The starting design is an 80-residue minibinder whose three helices sit against the target, a mycothiol-dependent maleylpyruvate isomerase metal-binding domain-containing protein. All structures and binding outcomes here are computed predictions, not laboratory measurements.

Target sequence: MTTTGFTDPRPLYTRATEQAAALIKTVRPEQLAAPTPCTEFDVRGLLSHVVGGTRRIAVVGEGGDGLAVEPVAEGVADDGWAAAYDEVRVRALKAWASDERMTSRVRVPWGEVPGHAALSGYVMEIVTHTWDLAEAVGHPHELDPELAEFALANAQRVLPDSRPRDARTPFDDRREAPEGADAYGRLAAWLGREPLSRA

Starting design: SEELEDLIAYYGAQFMFRPPYDPKKRDLLKKMRKIQDEFIEALEENDDLSDEELEEAEENFEEGMDEVQDALQKLYDEEN

A model of the two together, with the target as the first chain:
Amino acid sequence: MTTTGFTDPRPLYTRATEQAAALIKTVRPEQLAAPTPCTEFDVRGLLSHVVGGTRRIAVVGEGGDGLAVEPVAEGVADDGWAAAYDEVRVRALKAWASDERMTSRVRVPWGEVPGHAALSGYVMEIVTHTWDLAEAVGHPHELDPELAEFALANAQRVLPDSRPRDARTPFDDRREAPEGADAYGRLAAWLGREPLSRA
Amino acid sequence: SEELEDLIAYYGAQFMFRPPYDPKKRDLLKKMRKIQDEFIEALEENDDLSDEELEEAEENFEEGMDEVQDALQKLYDEEN
């Protein structure tokens, strides 16, 4: 929906979470200890954050306080990640469906913002973490480049070159994307992430 | 207000891509919310702010947010 001065993020969030869900289904238990480009997380930690973070997103969309929800999922069996993600994904999509939610203010952990702005940021987050996971598990399917282009545009707005990325900023300086990089490579470079080395 | 939304998003971005809950980071998020609430409240309660008063309010907001960001960076440095 573009009639109110923003691109409606709901179709993109639906597609981004479907992409993440499909990728999560491919993860095998022996991969859970593998590193990811998000250096604080191995695959298990990343999945825990994705599931718990999506639960937080659902609570925010329901009108709750995002700070009341831990962005981690505990107690998930090694073969239970796909089911756990499907549960929180469905809840989040329902919580964010209404037009009223797009323009009303929601309580994300860092403040109160219009719902469309919050959900646009959540698209960027899940698109980025889906790439983190794909890097760790060997890219078993292609990721949708349109989602990365939207995420990159959002990242450029929230982390523009005009604002400092010095020692006070929690992100590394943006990296130069390799020549010929696809949309995900450009997104990762903008966010200061480095692809994993592969044999 | 698009500029305000962009500033909020800029300062909030670190919480999307950083490791999970720590009580000190939670306290910093609460401080961030308070600074944001005070700035929004000042703008909404006072339609006739001069250019100078608006610039001062924006400067105070950015200074407060920079203090939170510095504290957060210090916590991350201590973890490594």

Helix 1 runs past target W110, M124, V158 and F171. Helix 2 lies along the loops bearing target L67 and W110, and helix 3 meets target R168. Each round edits the running best and is compared with it. Residues belong to the binder unless marked as the target's.

Round 1 tries A9E+F15V, where A9 rests on target V158 and F15 on target W110. Computed binding is about level, and the starting design stays. Both contacts survive, and E9 adds a salt bridge to target R157. The edits may each be neutral or may cancel out.

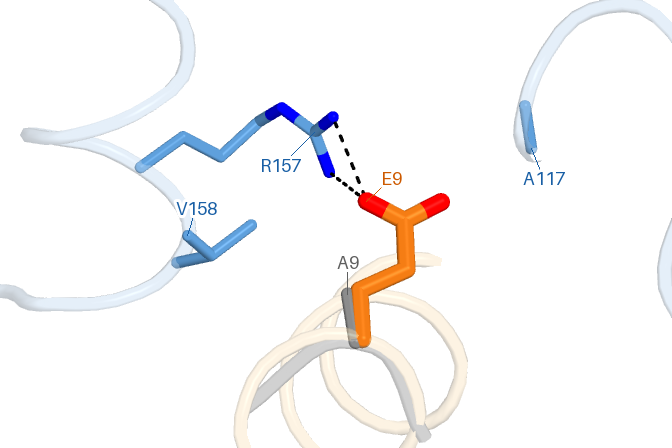
A9E beside target R157 and V158, with the old side chain gray, the new one orange and the target's residues blue. Dashes in these pictures mark polar contacts in a single prediction; the text counts only contacts that most of the models share.

Round 2 is A13M+Y21F. A13 touches target F171, while Y21, in the loop after helix 1, grazes target E70. The variant ranks higher and becomes the running best. M13 reaches target M124, V158 and L159 as well as F171, and F21 remains marginal. Filling this hydrophobic patch is the likely gain, though neither edit is tested alone.

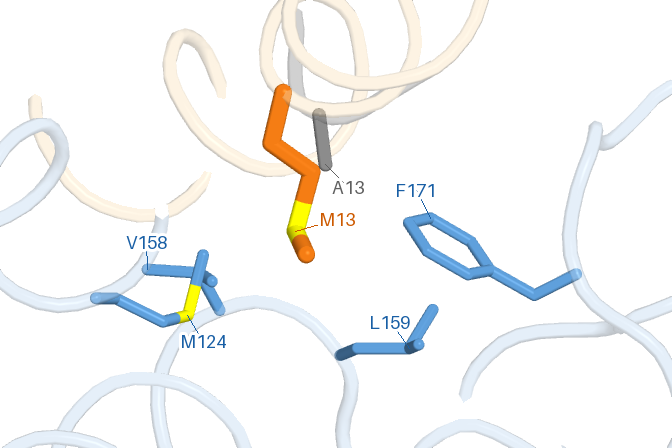
A13M among target M124, V158, L159 and F171.

In round 3, E5R+D70L replaces E5, which lies against target P114, and helix 3's D70, which pairs with target R168. Computed binding goes down. R5 meets target A117 but sits near the positive target R157, and L70 cannot form a salt bridge. Either charge change could be responsible.

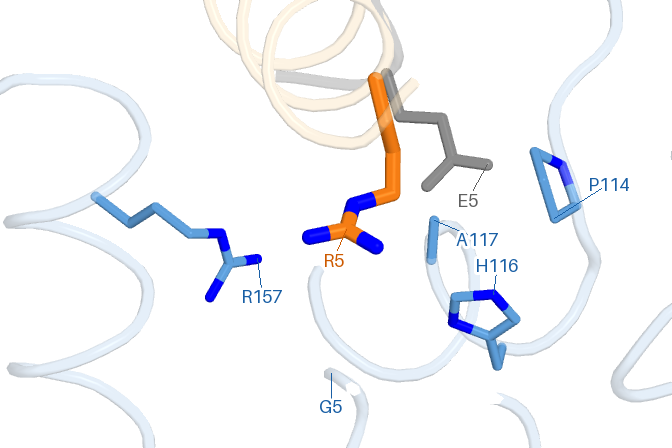
E5R near target P114, A117 and R157.

Round 4 makes Q14K+F17A in helix 1. Q14 contacts target P170, and F17 nestles among target M124, E125, T128, H129 and F171. This is expected to be a far weaker binder, with no reliable placement on the target. Removing the ring probably empties a pocket, though K14 may contribute.

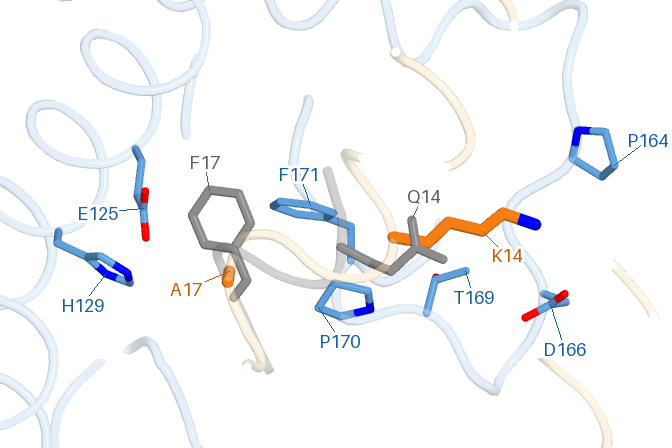
Q14K+F17A with target E125, H129, P170 and F171.

Round 5, E5V+G12Y, alters E5, against target P114, and G12, which just brushes target W110. The variant ranks far lower, and its position becomes uncertain. One guess is that tyrosine lacks room where helix 1 passes the target.

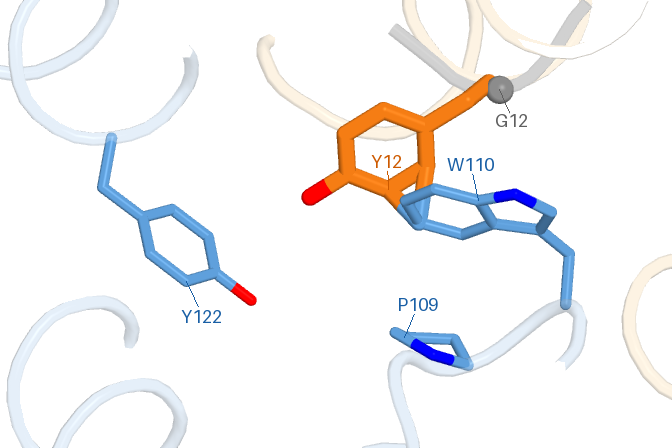
G12Y beside target P109, W110 and Y122.

Round 6 puts K30N+M32P into helix 2, where K30 skims target L67 and M32 leans on target W110. Computed binding goes down, and no dependable complex emerges. Proline lacks the backbone hydrogen a helix needs, so it may distort this one.

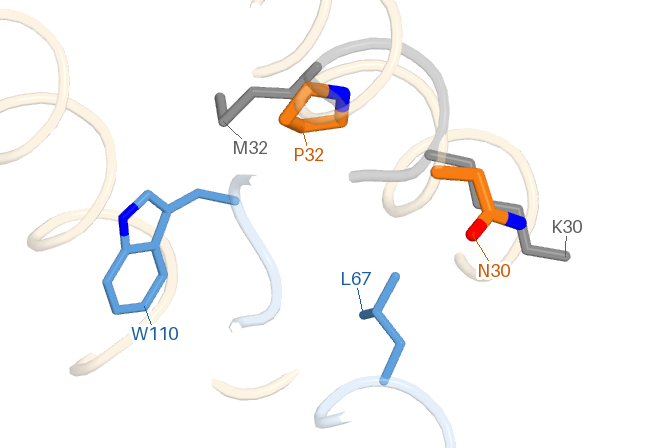
K30N+M32P near target L67 and W110.

Round 7 is M13L+D37N. M13 sits among target M124, V158, L159 and F171, while D37 in helix 2 has no stable partner. The result is expected to be a stronger binder, and both edits carry forward. L13 trades target M124 for P170, and N37 hydrogen-bonds to the backbone of target E112. Leucine may fit better, and shedding a negative charge beside a glutamate may also help.

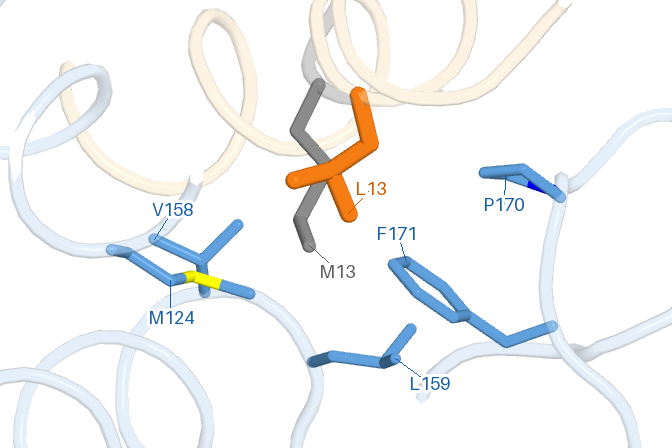
M13L among target M124, V158, L159, P170 and F171.

Round 8 tries D6Y+R18I. D6 forms a salt bridge with target R157 and a backbone hydrogen bond to target R163. Loop residue R18 touches target P170 and bonds to the backbone of target A167 and T169. Computed binding goes down sharply, leaving no trustworthy pose. Losing the polar links of either side chain could explain it.

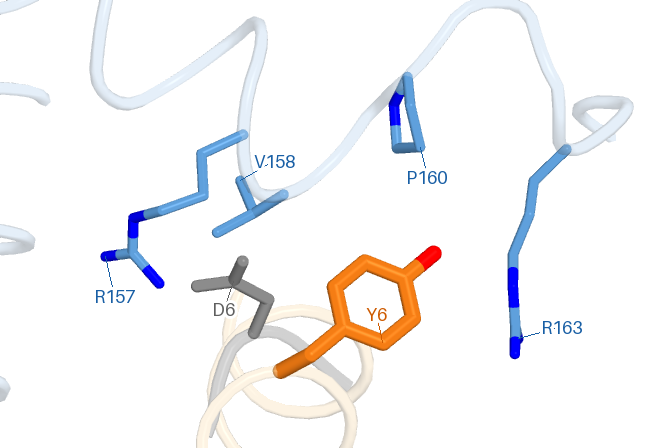
D6Y near target R157, V158 and R163.

Round 9 makes R33Y+D70N. R33 pairs with target D65, bonds to the backbone of target V108 and P109, and lies against target L67 and W110. D70 now has no lasting contact. The variant ranks far lower and cannot be placed with confidence. R33Y is the likelier cause, since tyrosine cannot reproduce arginine's charge and spread of hydrogen bonds.

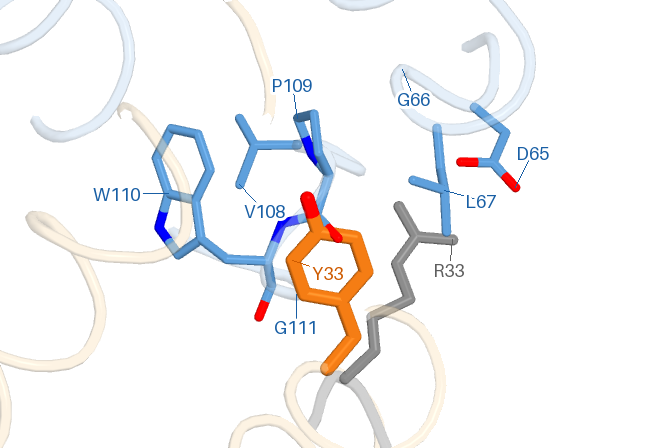
R33Y, laid onto the earlier design's pose, with target D65, L67, V108 and P109.

In round 10, F15I+R18Q changes F15, on target P109 and W110, and R18, which holds the backbone of target A167 and T169. The design is expected to be a weaker binder. I15 keeps both partners, whereas Q18 loses hold of the target and N37's bond also disappears. Glutamine may be too short to stand in for arginine.

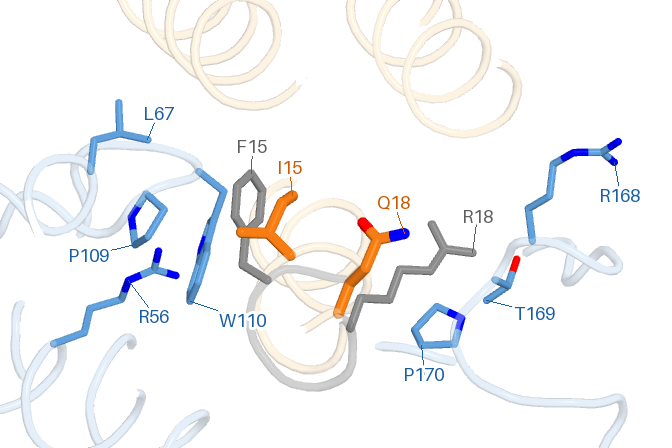
F15I+R18Q with target P109, W110, T169 and P170.

Round 11 is L7Y+F21W, with L7 lying along target R163 and F21 lacking a regular partner. It ranks lower. Y7 only grazes target R163, and W21 hardly reaches target E70, so the larger rings seem to add bulk without useful packing.

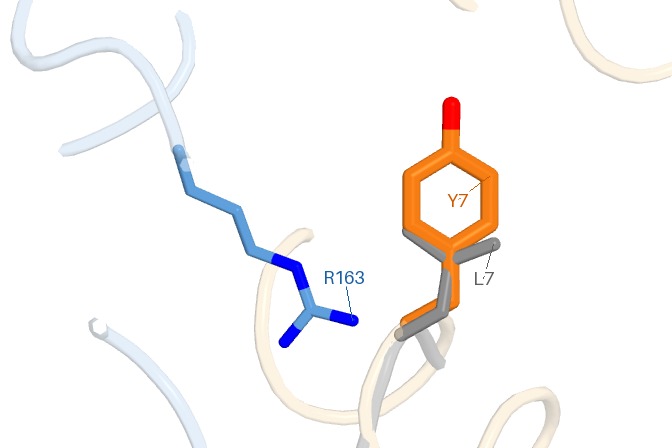
L7Y beside target R163.

Round 12 tries L7E+Q73M, where L7 meets target R163 and helix 3's Q73 meets target A167. Computed binding goes down. E7 forms no salt bridge with that arginine, M73 shifts to target R168, and Y10 moves its hydrogen bond from target P164 to T169. As in round 11, lost leucine packing may matter.

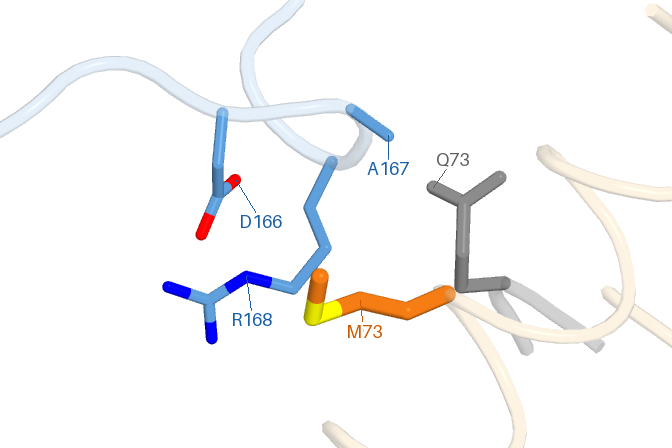
Q73M near target D166, A167 and R168.

Round 13 makes I8L+F17W. I8 lightly touches target W110 and V113, and F17 occupies the pocket that includes target M124, T128 and F171. This is expected to be a much weaker binder. L8 stays peripheral, W17 loses target M124, and the following loop shifts its contacts. Together with round 4, this suggests a pocket sized for phenylalanine.

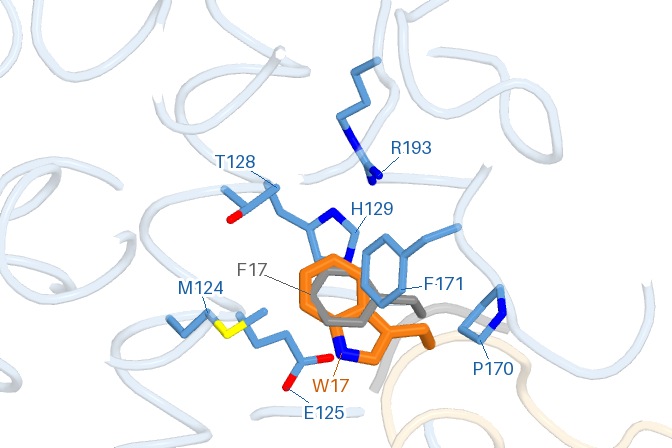
F17W among target M124, E125, T128, H129 and F171.

Round 14, G12M+P20R, edits G12, at the edge of target W110, and loop residue P20, against target P71 and V72. The variant ranks far lower. M12 reaches target W110 and V158, but R20 gives up the proline's contacts and D6 loses its salt bridge. Bulk at position 12 may displace helix 1, consistent with round 5, or the loop may need proline's rigidity.

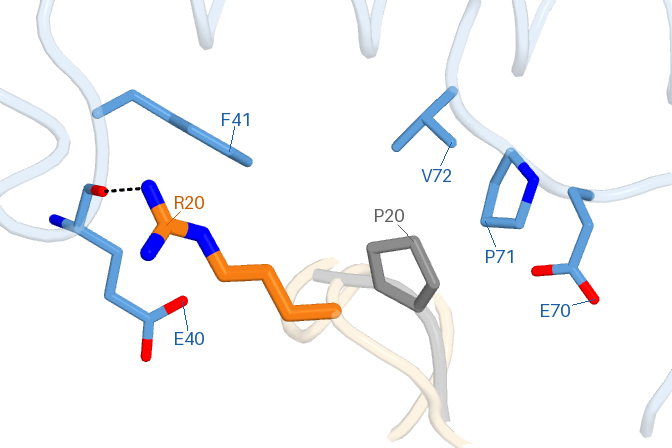
P20R near target E40, P71 and V72.

Round 15 is M16L+P19R. M16 fits against target W110, G121, Y122 and E125, its backbone bonded to target H49, while P19 rests on target E40 and F41. Computed binding goes down. L16 and R19 gain hydrogen bonds to target H129 and E40 respectively, but L16 leaves target G121 and N37 loses its bond. The mixed changes give no clear explanation.

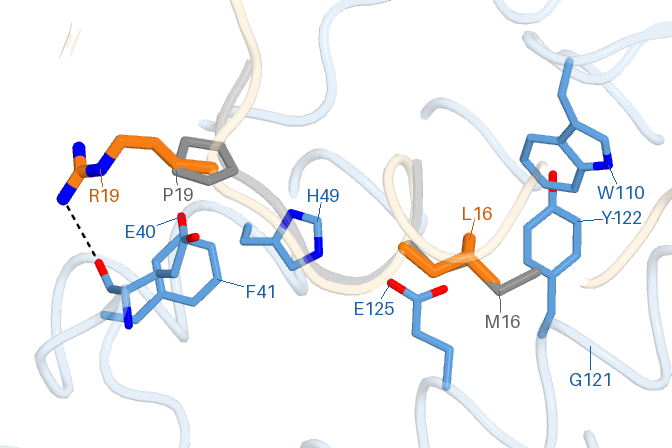
M16L+P19R with target E40, F41, W110 and G121.

Round 16 tries F15I+Q36T. F15 covers target P109 and W110, and Q36 in helix 2 bonds to the backbone of target G111. Computed binding goes up, making this the running best. I15 retains its partners, while T36 sits against target G111 and bonds to the backbone of target W110. Short threonine may suit this close approach. The result also makes R18Q the likelier liability in round 10.

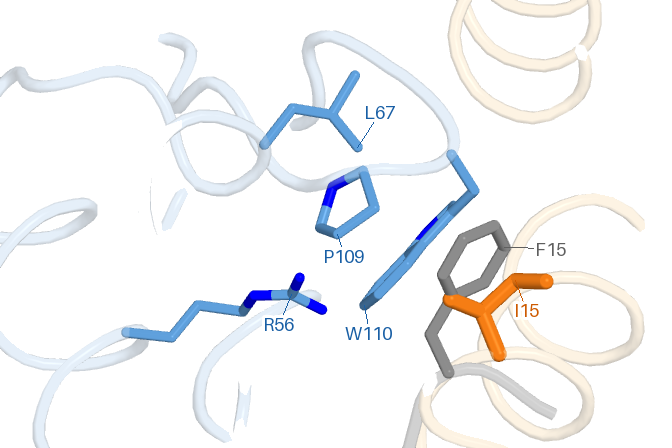
F15I beside target L67, P109 and W110.

In round 17, K30E+E62W changes K30, faintly touching target L67, and helix 3's E62, at the fringe of target R163. The variant ranks lower. E30 remains marginal, W62 finds no partner, and N37 loses a hydrogen bond to target E112. Charge may matter, since an acid leaves the vicinity of a target arginine.

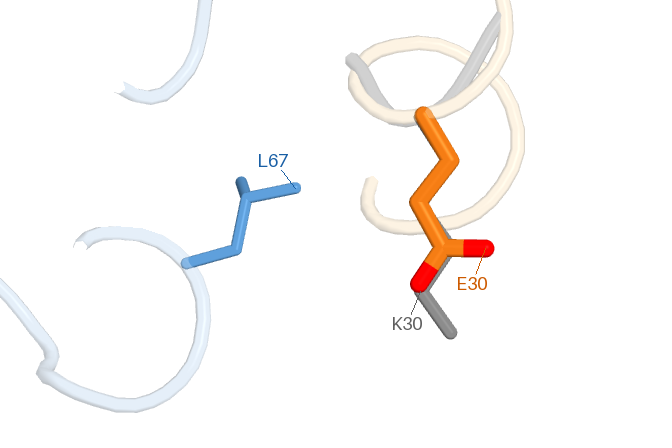
K30E beside target L67.

Round 18 makes M16I+K25M. M16 contacts target W110, G121, Y122 and E125, while K25 in helix 2 has no consistent contact. The design is expected to be a stronger binder, and both edits are kept. I16 holds all those partners, including the glycine that leucine loses, and M25 stays off the interface. P19, P20 and Y76 gain contacts with target F41, P71 and E40 respectively. Isoleucine's shape may seat the neighboring loop better, though M25 could act indirectly.

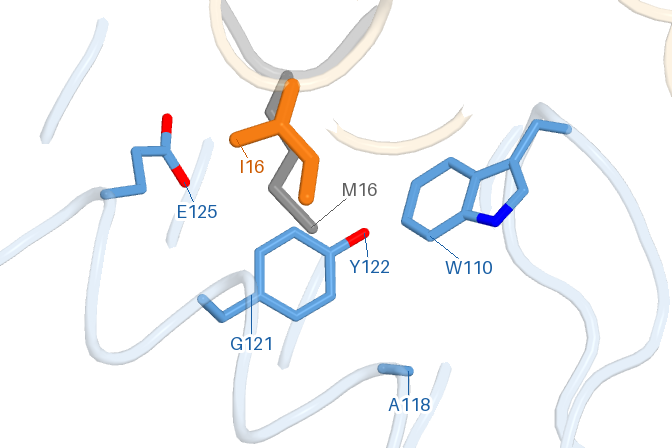
M16I among target W110, G121, Y122 and E125.

The overall best carries A13L+F15I+M16I+Y21F+K25M+Q36T+D37N. It ranks far higher than the start, and its interface is predicted with confidence.

Final design: SEELEDLIAYYGLQIIFRPPFDPKMRDLLKKMRKITNEFIEALEENDDLSDEELEEAEENFEEGMDEVQDALQKLYDEEN

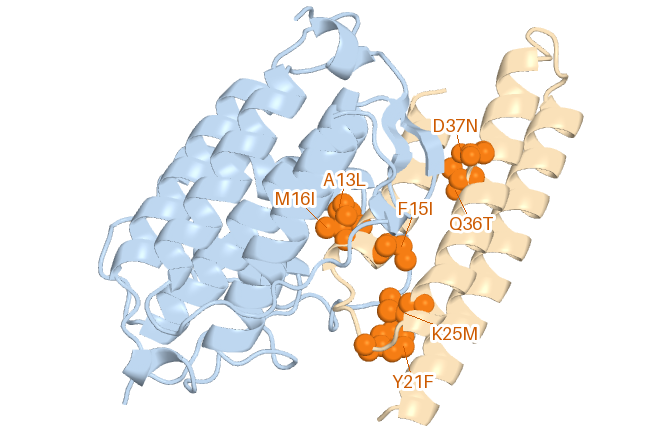
The final complex, with the target pale blue, the binder pale orange and side chains that differ from the start as orange spheres.

Because the edits come in pairs, the preference at any one position is an inference. The predictions favor a hydrophobic face on helix 1: leucine at 13 against target M124 and V158, isoleucines at 15 and 16 around target W110, and phenylalanine at 17 in the pocket by target T128 and F171. They also favor keeping L7 and the loop prolines at 19 and 20.

Around that core, they favor polar anchors: an acid at 6 for target R157, arginine at 18 for the backbone near target R168, and arginine at 33 for target D65. Small, neutral hydrogen-bonding side chains at 36 and 37 suit the backbone of target W110 and E112. The predictions argue against bulk at 12, a much smaller or larger residue at 17, proline at 32, positive charge near target R157, and removing the acids at 62 and 70 that face target R163 and R168.